# A nanobody against a Xanthomonas AMP-dependent synthetase/ligase domain-containing protein

Target sequence: MSARFGQLLAEPHGHALRVLSATGNLHAQTLADAVARLAACLQTAGLTRVASRLDNGAGWLILDLALRLIDAVHVPLPTFFSDRQVLHALTSSGAQCVVTDAAAAAPPGTSGPLPALQQDALRCWRVAAIVE

Starting nanobody: QVQLQESGGGLVQAGGSLRLSCAASGTISNILAMGWYRQAPGKEREFVAAILSSGGTNYADSVKGRFTISRDNAKNTVYLQMNSLKPEDTAVYYCAVRRLNVEYAVIDLYWGQGTQVTVSS

The predicted pose of the binder on its target:
């Protein structure tokens, strides 16, 4: 089982390298390229408040850095949240979309996928207008 | 550390054009974005334009259609082509670079010293 993201940040040198290895031998420049590509997608979509329902790992880190790059707000949702907890978090945060693993089911409170992200492993789901 | 050197500022009449340049040197690996901010006297620094290393561009609403950001990757240089200049564009223009610090998983921000652009009516 991969280390949780919080533990990765607590050990910045060692865990940062292990995350890069776990994501298929990412070099520092490859990580930078992935962040910049995801940031471009988020920026083109006009996203400024983005929730995530992702396990800790490379996808979560890349998303967090991409959102920081474009000065957007990241609203991380624990994957163990109930549907009610997710709905409350989306409503209270004003998140415009939820980013999940590509294989995940649509999160509660979403009305369908937004245009595909540049990363095959992630999917973005539009938050329904009534939640805003 | 990233060092930034702006050039290309000056005095121009309204409706004119200028092209700003910013060359980055030093630790230039893992640059995520390069861009421009501006600060008029007595005002806060405001975003003008940015280009991501992935090629995506973004502009402030006040400059869309008039300004174009581009970069030369071989020279680590970003350019701002400013057309149809207005007196409201008068400001010190600062180059900015955002660089990924992989060791700490943070994004560092670097600023140039600025170049003056003055647009007369």
């Amino acid at each position: 089982m991969s280390a949780r993201f919080g533990q990765l940040l607590a050990e910045p040198h060692g865990h940062a390298l292990r995350v890069l290895s776990a994501t298929g031998n990412l070099h520092a420049q490859t990580l930078a390229d992935a962040v910049a590509r995801l940031a471009a997608c988020l920026q083109t979509a006009g996203l400024t408040r983005v929730a995530s329902r992702l396990d800790n790992g490379a996808g979560w880190l890349i998303l967090d850095l991409a959102l920081r790059l474009i000065d957007a707000v990241h609203v991380p949702l624990p994957t163990f949240f109930s549907d009610r907890q997710v709905l409350h978090a989306l409503t209270s945060s004003g998140a415009q979309c939820v980013v999940t693993d590509a294989a995940a089911a649509a999160p509660p409170g979403t009305s369908g996928p937004l245009p595909a992200l540049q990363q095959d492993a992630l999917r973005c789901w539009r938050v329904a207008a009534i939640v805003e | 550390q990233v060092q930034l050197q702006e050039s290309g500022g000056g005095l121009v009449q309204a409706g004119g054009s200028l092209r700003l340049s910013c060359a980055a040197s030093g630790t230039i690996s893992n640059i995520l974005a390069m861009g421009w901010y501006r600060q008029a006297p007595g005002k806060e620094r405001e975003f003008v334009a940015a280009i991501l290393s992935s090629g995506g561009t973004n502009y402030a609403d006040s400059v869309k259609g008039r300004f174009t950001i581009s970069r030369d990757n071989a020279k680590n240089t970003v350019y701002l082509q400013m057309n149809s200049l207005k007196p409201e564009d008068t400001a010190v223009y600062y180059c900015a670079v955002r660089r990924l610090n992989v060791e700490y998983a943070v994004i560092d921000l670097y600023w140039g010293q600025g170049t003056q652009v003055t647009v007369s009516s």

The site is a mostly helical surface of the target, where small alanines (A28, A32, A36, A39, A40) lie alongside leucines (L31, L65, L69) and polar residues such as Q43 and D71. All three CDR loops of the nanobody reach it. Every structure and outcome here is a computed prediction, untested by experiment.

Numbering is sequential along each chain, without an antibody scheme. Target residues are marked as such; all others are the binder's. Each step is compared with the parent sequence, the best design so far.

## The three loops on the helical surface

Step 1 makes four changes to the binder: L32F, S54G, N58L and E103S. The predicted outcome for binding is a large decline. L32 in CDR1 packs against target A32, V35 and L69, while in CDR2, S54 hydrogen-bonds to the backbone of target A36 and N58 rests on target Q43. E103 has no steady partner. The variant cannot be placed reliably, perhaps because phenylalanine crowds the helix or glycine gives up the hydrogen bond.

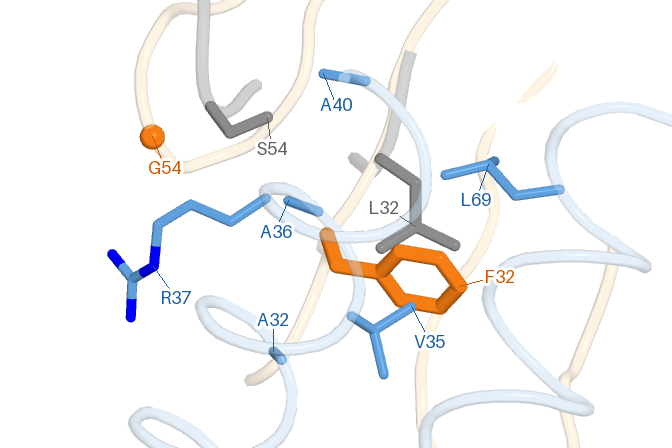
L32F and S54G near target A32, V35, A36 and L69, with old side chains gray, new ones orange and target residues blue. Dashes in these pictures mark polar contacts in a single prediction; only those that persist from model to model count as bonds in the text.

Step 2 changes: N30D, L52D, R98V and I107P. Predicted hold on the target: much looser. No dependable pose emerges. In the parent, R98 in CDR3 hydrogen-bonds to the backbone of target R68 and L69 and forms a salt bridge with target D71; valine's side chain can do neither. The aspartates bring charge to nonpolar contacts, and proline replaces an isoleucine lying on target L65, R68 and L69.

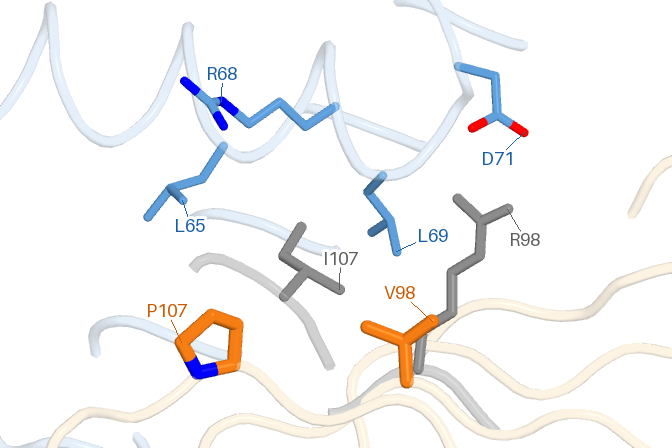
I107P and R98V, overlaid on the parent's pose, near target L65, R68, L69 and D71.

Given L32F, R98L and Y104E in step 3, the model would expect greatly diminished binding. Its placement is again uncertain. Y104 only grazes target H13, so the likelier causes are the ring at 32 and the loss of arginine's polar bonds at 98.

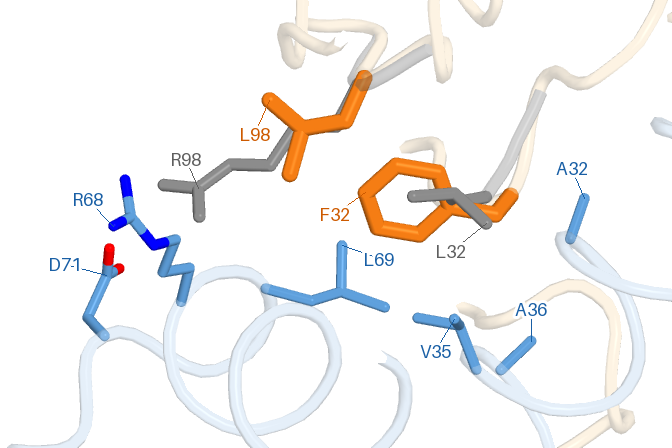
L32F and R98L, overlaid on the parent's pose, near target A32, V35, L69 and D71.

Step 4 introduces L32M, E103R, Y104W and V106T. The predicted outcome is essentially no change, so the parent stays. Flexible M32 keeps target A32 and L69 and trades target V35 for A36, while the three CDR3 positions remain peripheral. The pose shifts: Y37 gains a hydrogen bond to target D71 and S54 loses its bond to target A36, so gains and losses may cancel.

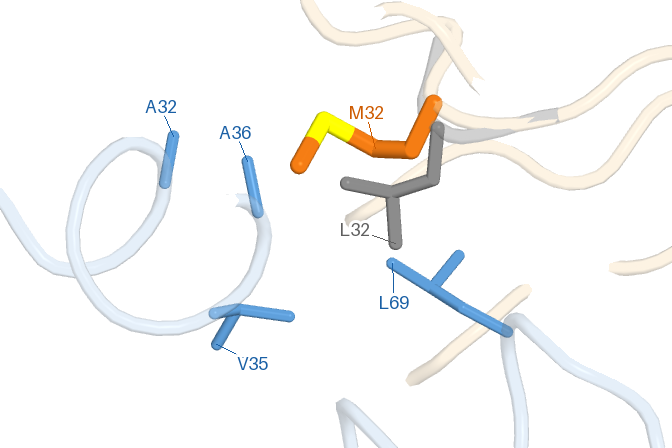
L32M near target A32, V35, A36 and L69, with the old binder overlaid on the new pose.

Step 5 changes: L32F, L52I, R98D and I107F. Predicted hold: far looser. Aspartate at 98 would face target D71 with a like charge, and two rings replace aliphatic side chains around target L69. Without a trustworthy pose, their effects cannot be separated.

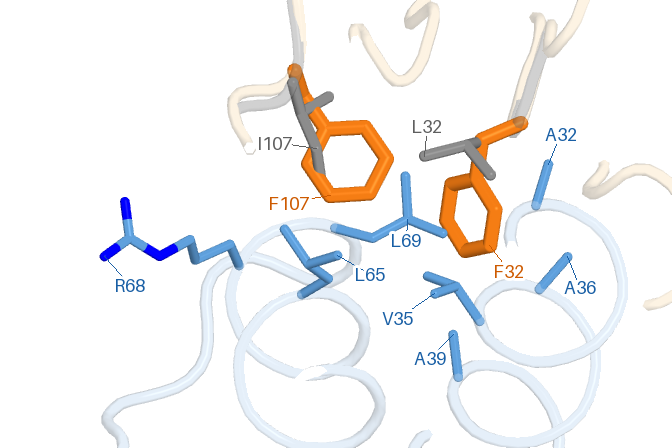
I107F and L32F, overlaid on the parent's pose, near target A32, V35, L65 and L69.

With L32F, L52K and L100V in step 6, expected binding is sharply diminished. No clear pose forms. Lysine puts a charge where L52 covers target A39, A40 and L69, and valine may be too short to match L100's reach to target L31, A32 and L65.

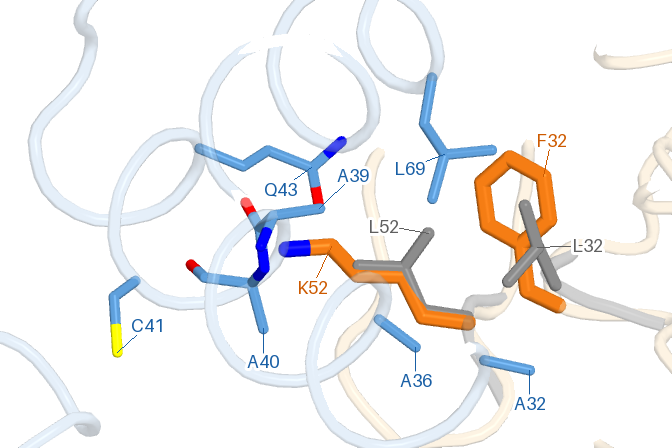
L52K and L32F, overlaid on the parent's pose, near target A32, A39, A40 and L69.

## CDR2 and its neighbors along the alanine-rich helix

Step 7 makes one change, L52I. The predicted outcome is an improvement, and this becomes the parent sequence. Leucine packs on target A39, A40 and L69; isoleucine packs on target A36 and A39. The contacts alone do not explain the gain, though branching nearer the backbone may suit this shallow surface.

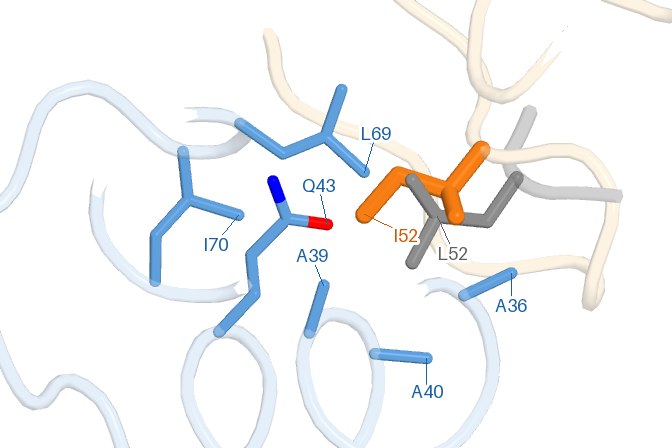
L52I near target A36, A39, A40 and L69.

Step 8 changes: T57Y, N58E and I107L. Predicted hold: looser. Y57 gains a backbone hydrogen bond to target Q43, which E58, like the asparagine before it, only brushes. L107 keeps target R68 and L69 but loses target L65, a loss of nonpolar packing that may outweigh the new bond.

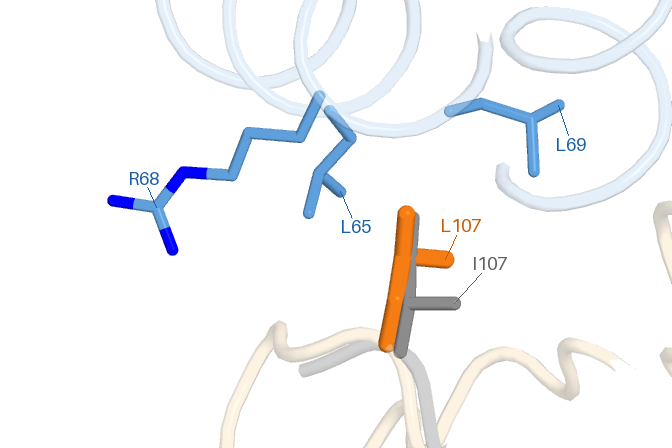
I107L near target L65, R68 and L69.

Given L32F, S53F, G56Y and V102T in step 9, the model would expect much weaker binding. The pose is unresolved. Rings replace small residues skimming target A36, A40 and Q43, and V102's contact with target A28 is handed to a more polar side chain. Every variant carrying F32 has lost a reliable pose, although that change never appears alone.

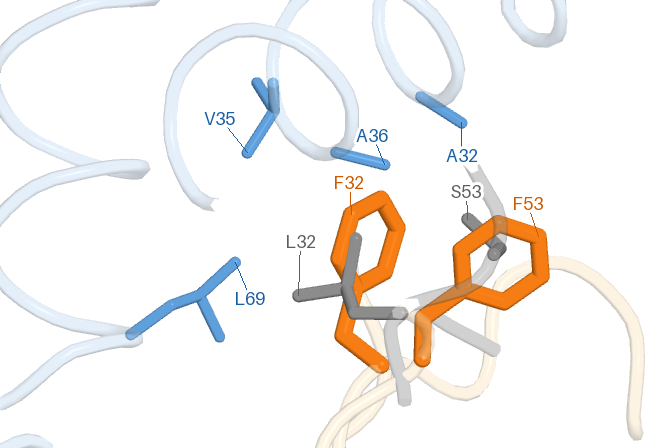
L32F and S53F, overlaid on the parent's pose, near target A32, V35, A36 and L69.

Step 10 makes the single change I52V. The predicted outcome is a large decline. Valine keeps target A36 but no longer reaches target A39. Alanines offer little side chain of their own, so the binder probably has to supply the reach, and one carbon matters.

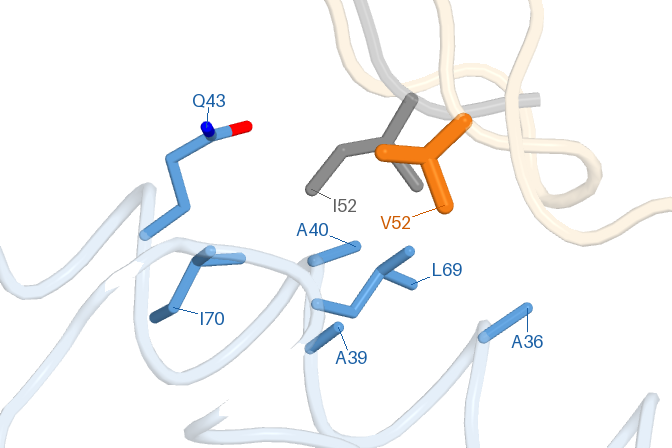
I52V near target A36, A39 and A40.

## The rim and the center of the site

Step 11 change: N30H. Predicted hold: neither tighter nor looser, so N30 stays. Asparagine touches target A32, while histidine also packs on target A28 and Q29 and hydrogen-bonds to the latter. The extra contacts bring no clear gain, perhaps because water competes for them.

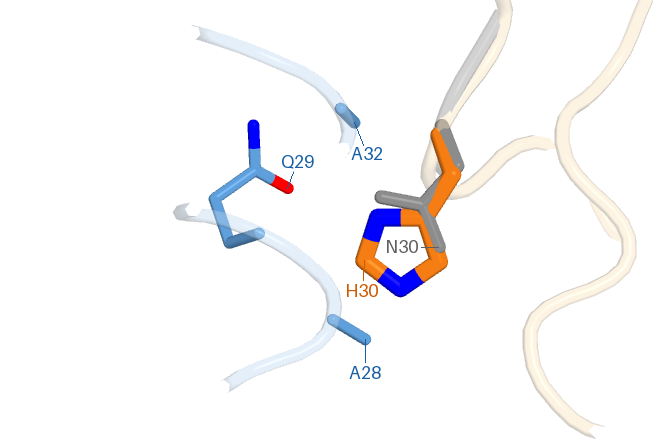
N30H near target A28, Q29 and A32.

Given A33F, G55Y, A105I and V106R in step 12, the model would expect improved binding. All four are carried forward. F33 packs on target L69, which alanine scarcely reached. Y55 fills a position with no steady contact, lying on target D33, A36 and R37 and hydrogen-bonding to that aspartate. I105 reaches target L61, while R106 merely brushes target L65.

The pose shifts, with I52 gaining target A40 and N58 settling on target Q43, while N30 leaves target A32 and S54 leaves target A36. Broader coverage probably explains the gain, but no single change can take the credit.

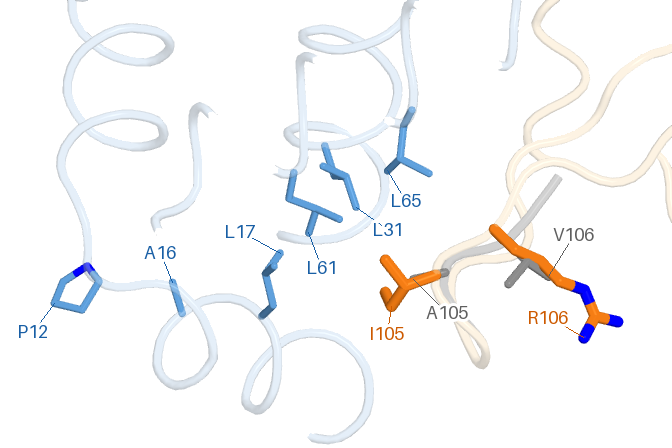
A105I and V106R near target A16, L61 and L65.

Step 13 introduces G56S, Y104S and L109P. The predicted outcome is an improvement, giving a new parent sequence. S56 packs on target A40 where glycine had no steady contact, and N58 gains a hydrogen bond to target Q43. Positions 104 and 109 have no lasting contact before or after, so any contribution from them is presumably indirect.

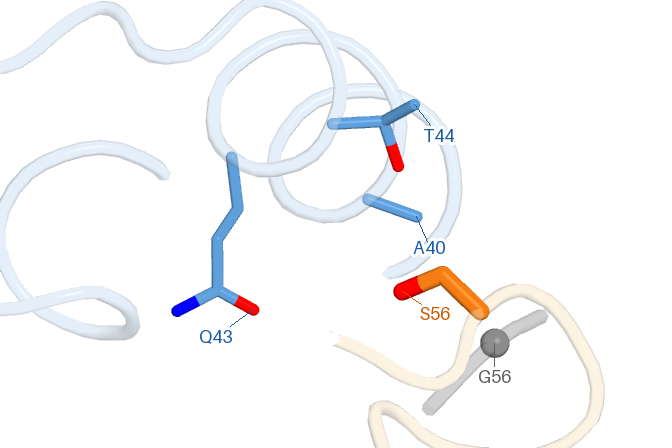
G56S near target A40, Q43 and T44.

## Position 55 and the surrounding contacts

Step 14 changes: I52L, Y55F and N58Y. Predicted hold: looser. F55 lacks the hydroxyl that can bond to target D33 and loses steady contact altogether. Y58 still packs on target Q43 but gives up asparagine's hydrogen bonds to target Q43 and T44. L52 exchanges target A36 and Q43 for I70, reversing the change favored in step 7. Each could contribute.

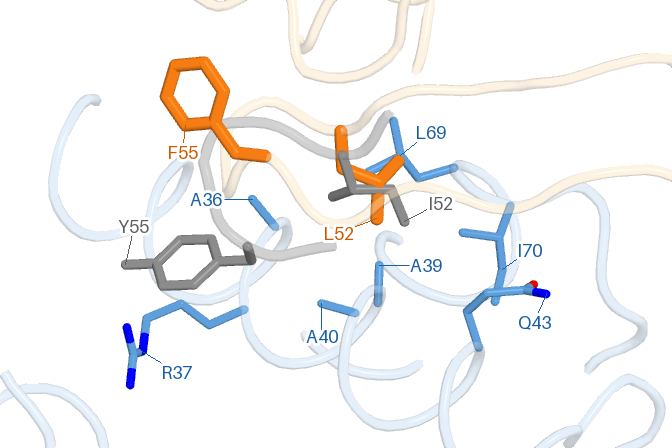
I52L and Y55F near target A36, R37, A39, A40 and I70.

With L32I, F33L and Y55D in step 15, expected binding is diminished. I32 keeps target L69 but trades target A32 and V35 for A36, and L33 covers target L69 and I70. D55 loses all of tyrosine's contacts and only grazes target T44, plausibly because it is short and repelled by target D33.

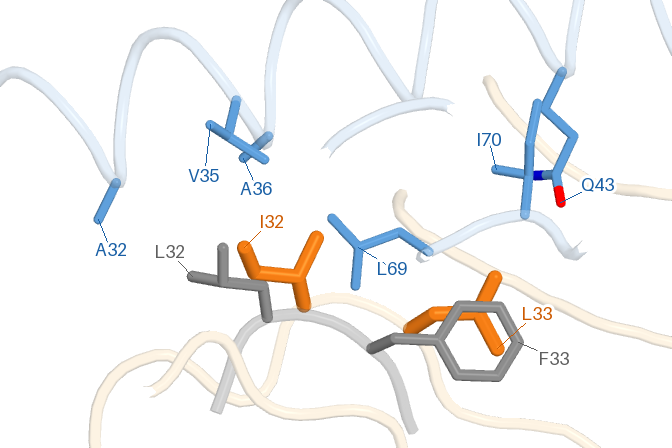
L32I and F33L near target A32, V35, L69 and I70.

Step 16 introduces Y55V, S56D and R98T. The predicted outcome is a large decline. The binder has no convincing placement. Valine cannot reproduce tyrosine's bond to target D33, aspartate brings charge against target A40, and threonine is probably too short for R98's hydrogen bond to the backbone of target L69.

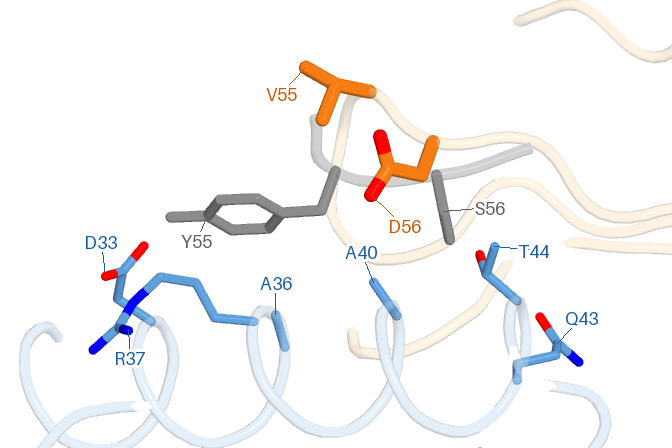
Y55V and S56D, overlaid on the parent's pose, near target D33, A36, R37 and A40.

Step 17 changes: L32I, Y55W, L100E and R106H. Predicted hold: much looser. I32 retains only target L69, and E100 only target A32, suggesting that charge is a poor match for target L31 and L65. W55 lies on target R37 and A40 without the bond to target D33, while position 106 stays marginal. F47 gains contact with target Q43, but N58 loses its hydrogen bond there and S56 leaves target A40.

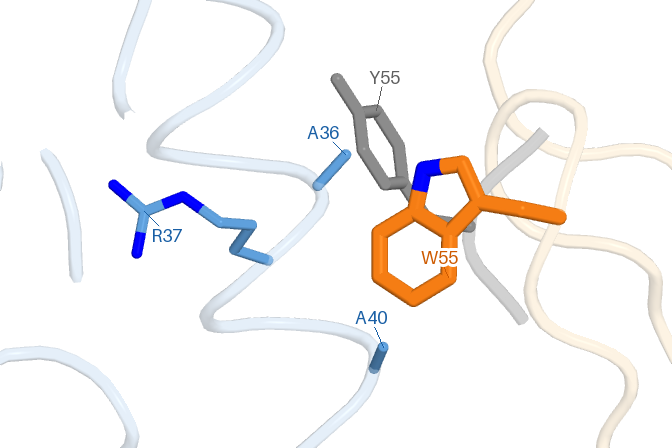
Y55W near target A36, R37 and A40, with the old binder overlaid on the new pose.

## What this target wants from a binder

The best design comes from step 13 and carries A33F, L52I, G55Y, G56S, Y104S, A105I, V106R and L109P. It has a confidently modelled interface and is predicted to bind far better than the start.

Final sequence: QVQLQESGGGLVQAGGSLRLSCAASGTISNILFMGWYRQAPGKEREFVAAIISSYSTNYADSVKGRFTISRDNAKNTVYLQMNSLKPEDTAVYYCAVRRLNVESIRIDPYWGQGTQVTVSS

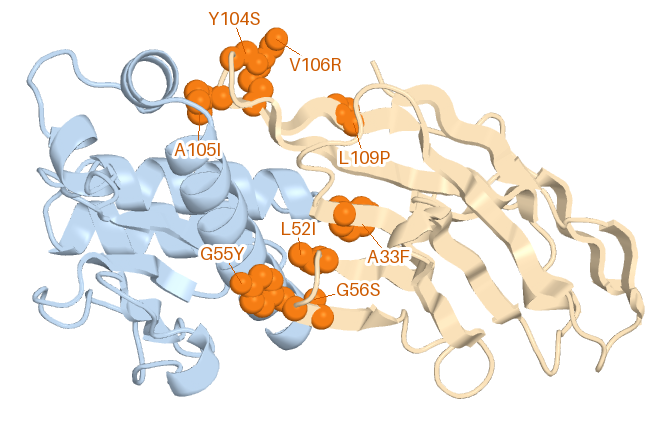
The final complex, with the target pale blue, the binder pale orange and side chains that differ from the start as orange spheres.

The predictions favor a nonpolar center: L32, F33 and I107 around target L69, L100 on target L31, A32 and L65, V102 on target A28, and I105 on target A16 and L61. Isoleucine at 52, the only gain isolated by a single change, suits target A36, A39 and A40 better than leucine or valine, with a small serine beside it at 56.

Around that center, they favor well-placed hydrogen bonds: Y55 to target D33, N58 to target Q43 and T44, and R98 to the backbone of target L69. The starting salt bridge to target D71 is absent from the final design, yet every variant replacing R98 fares far worse.

They disfavor shortening 52 to valine. On weaker evidence from combined changes, they also argue against phenylalanine or isoleucine at 32, charge at 52 or 100, and giving up Y55 or R98.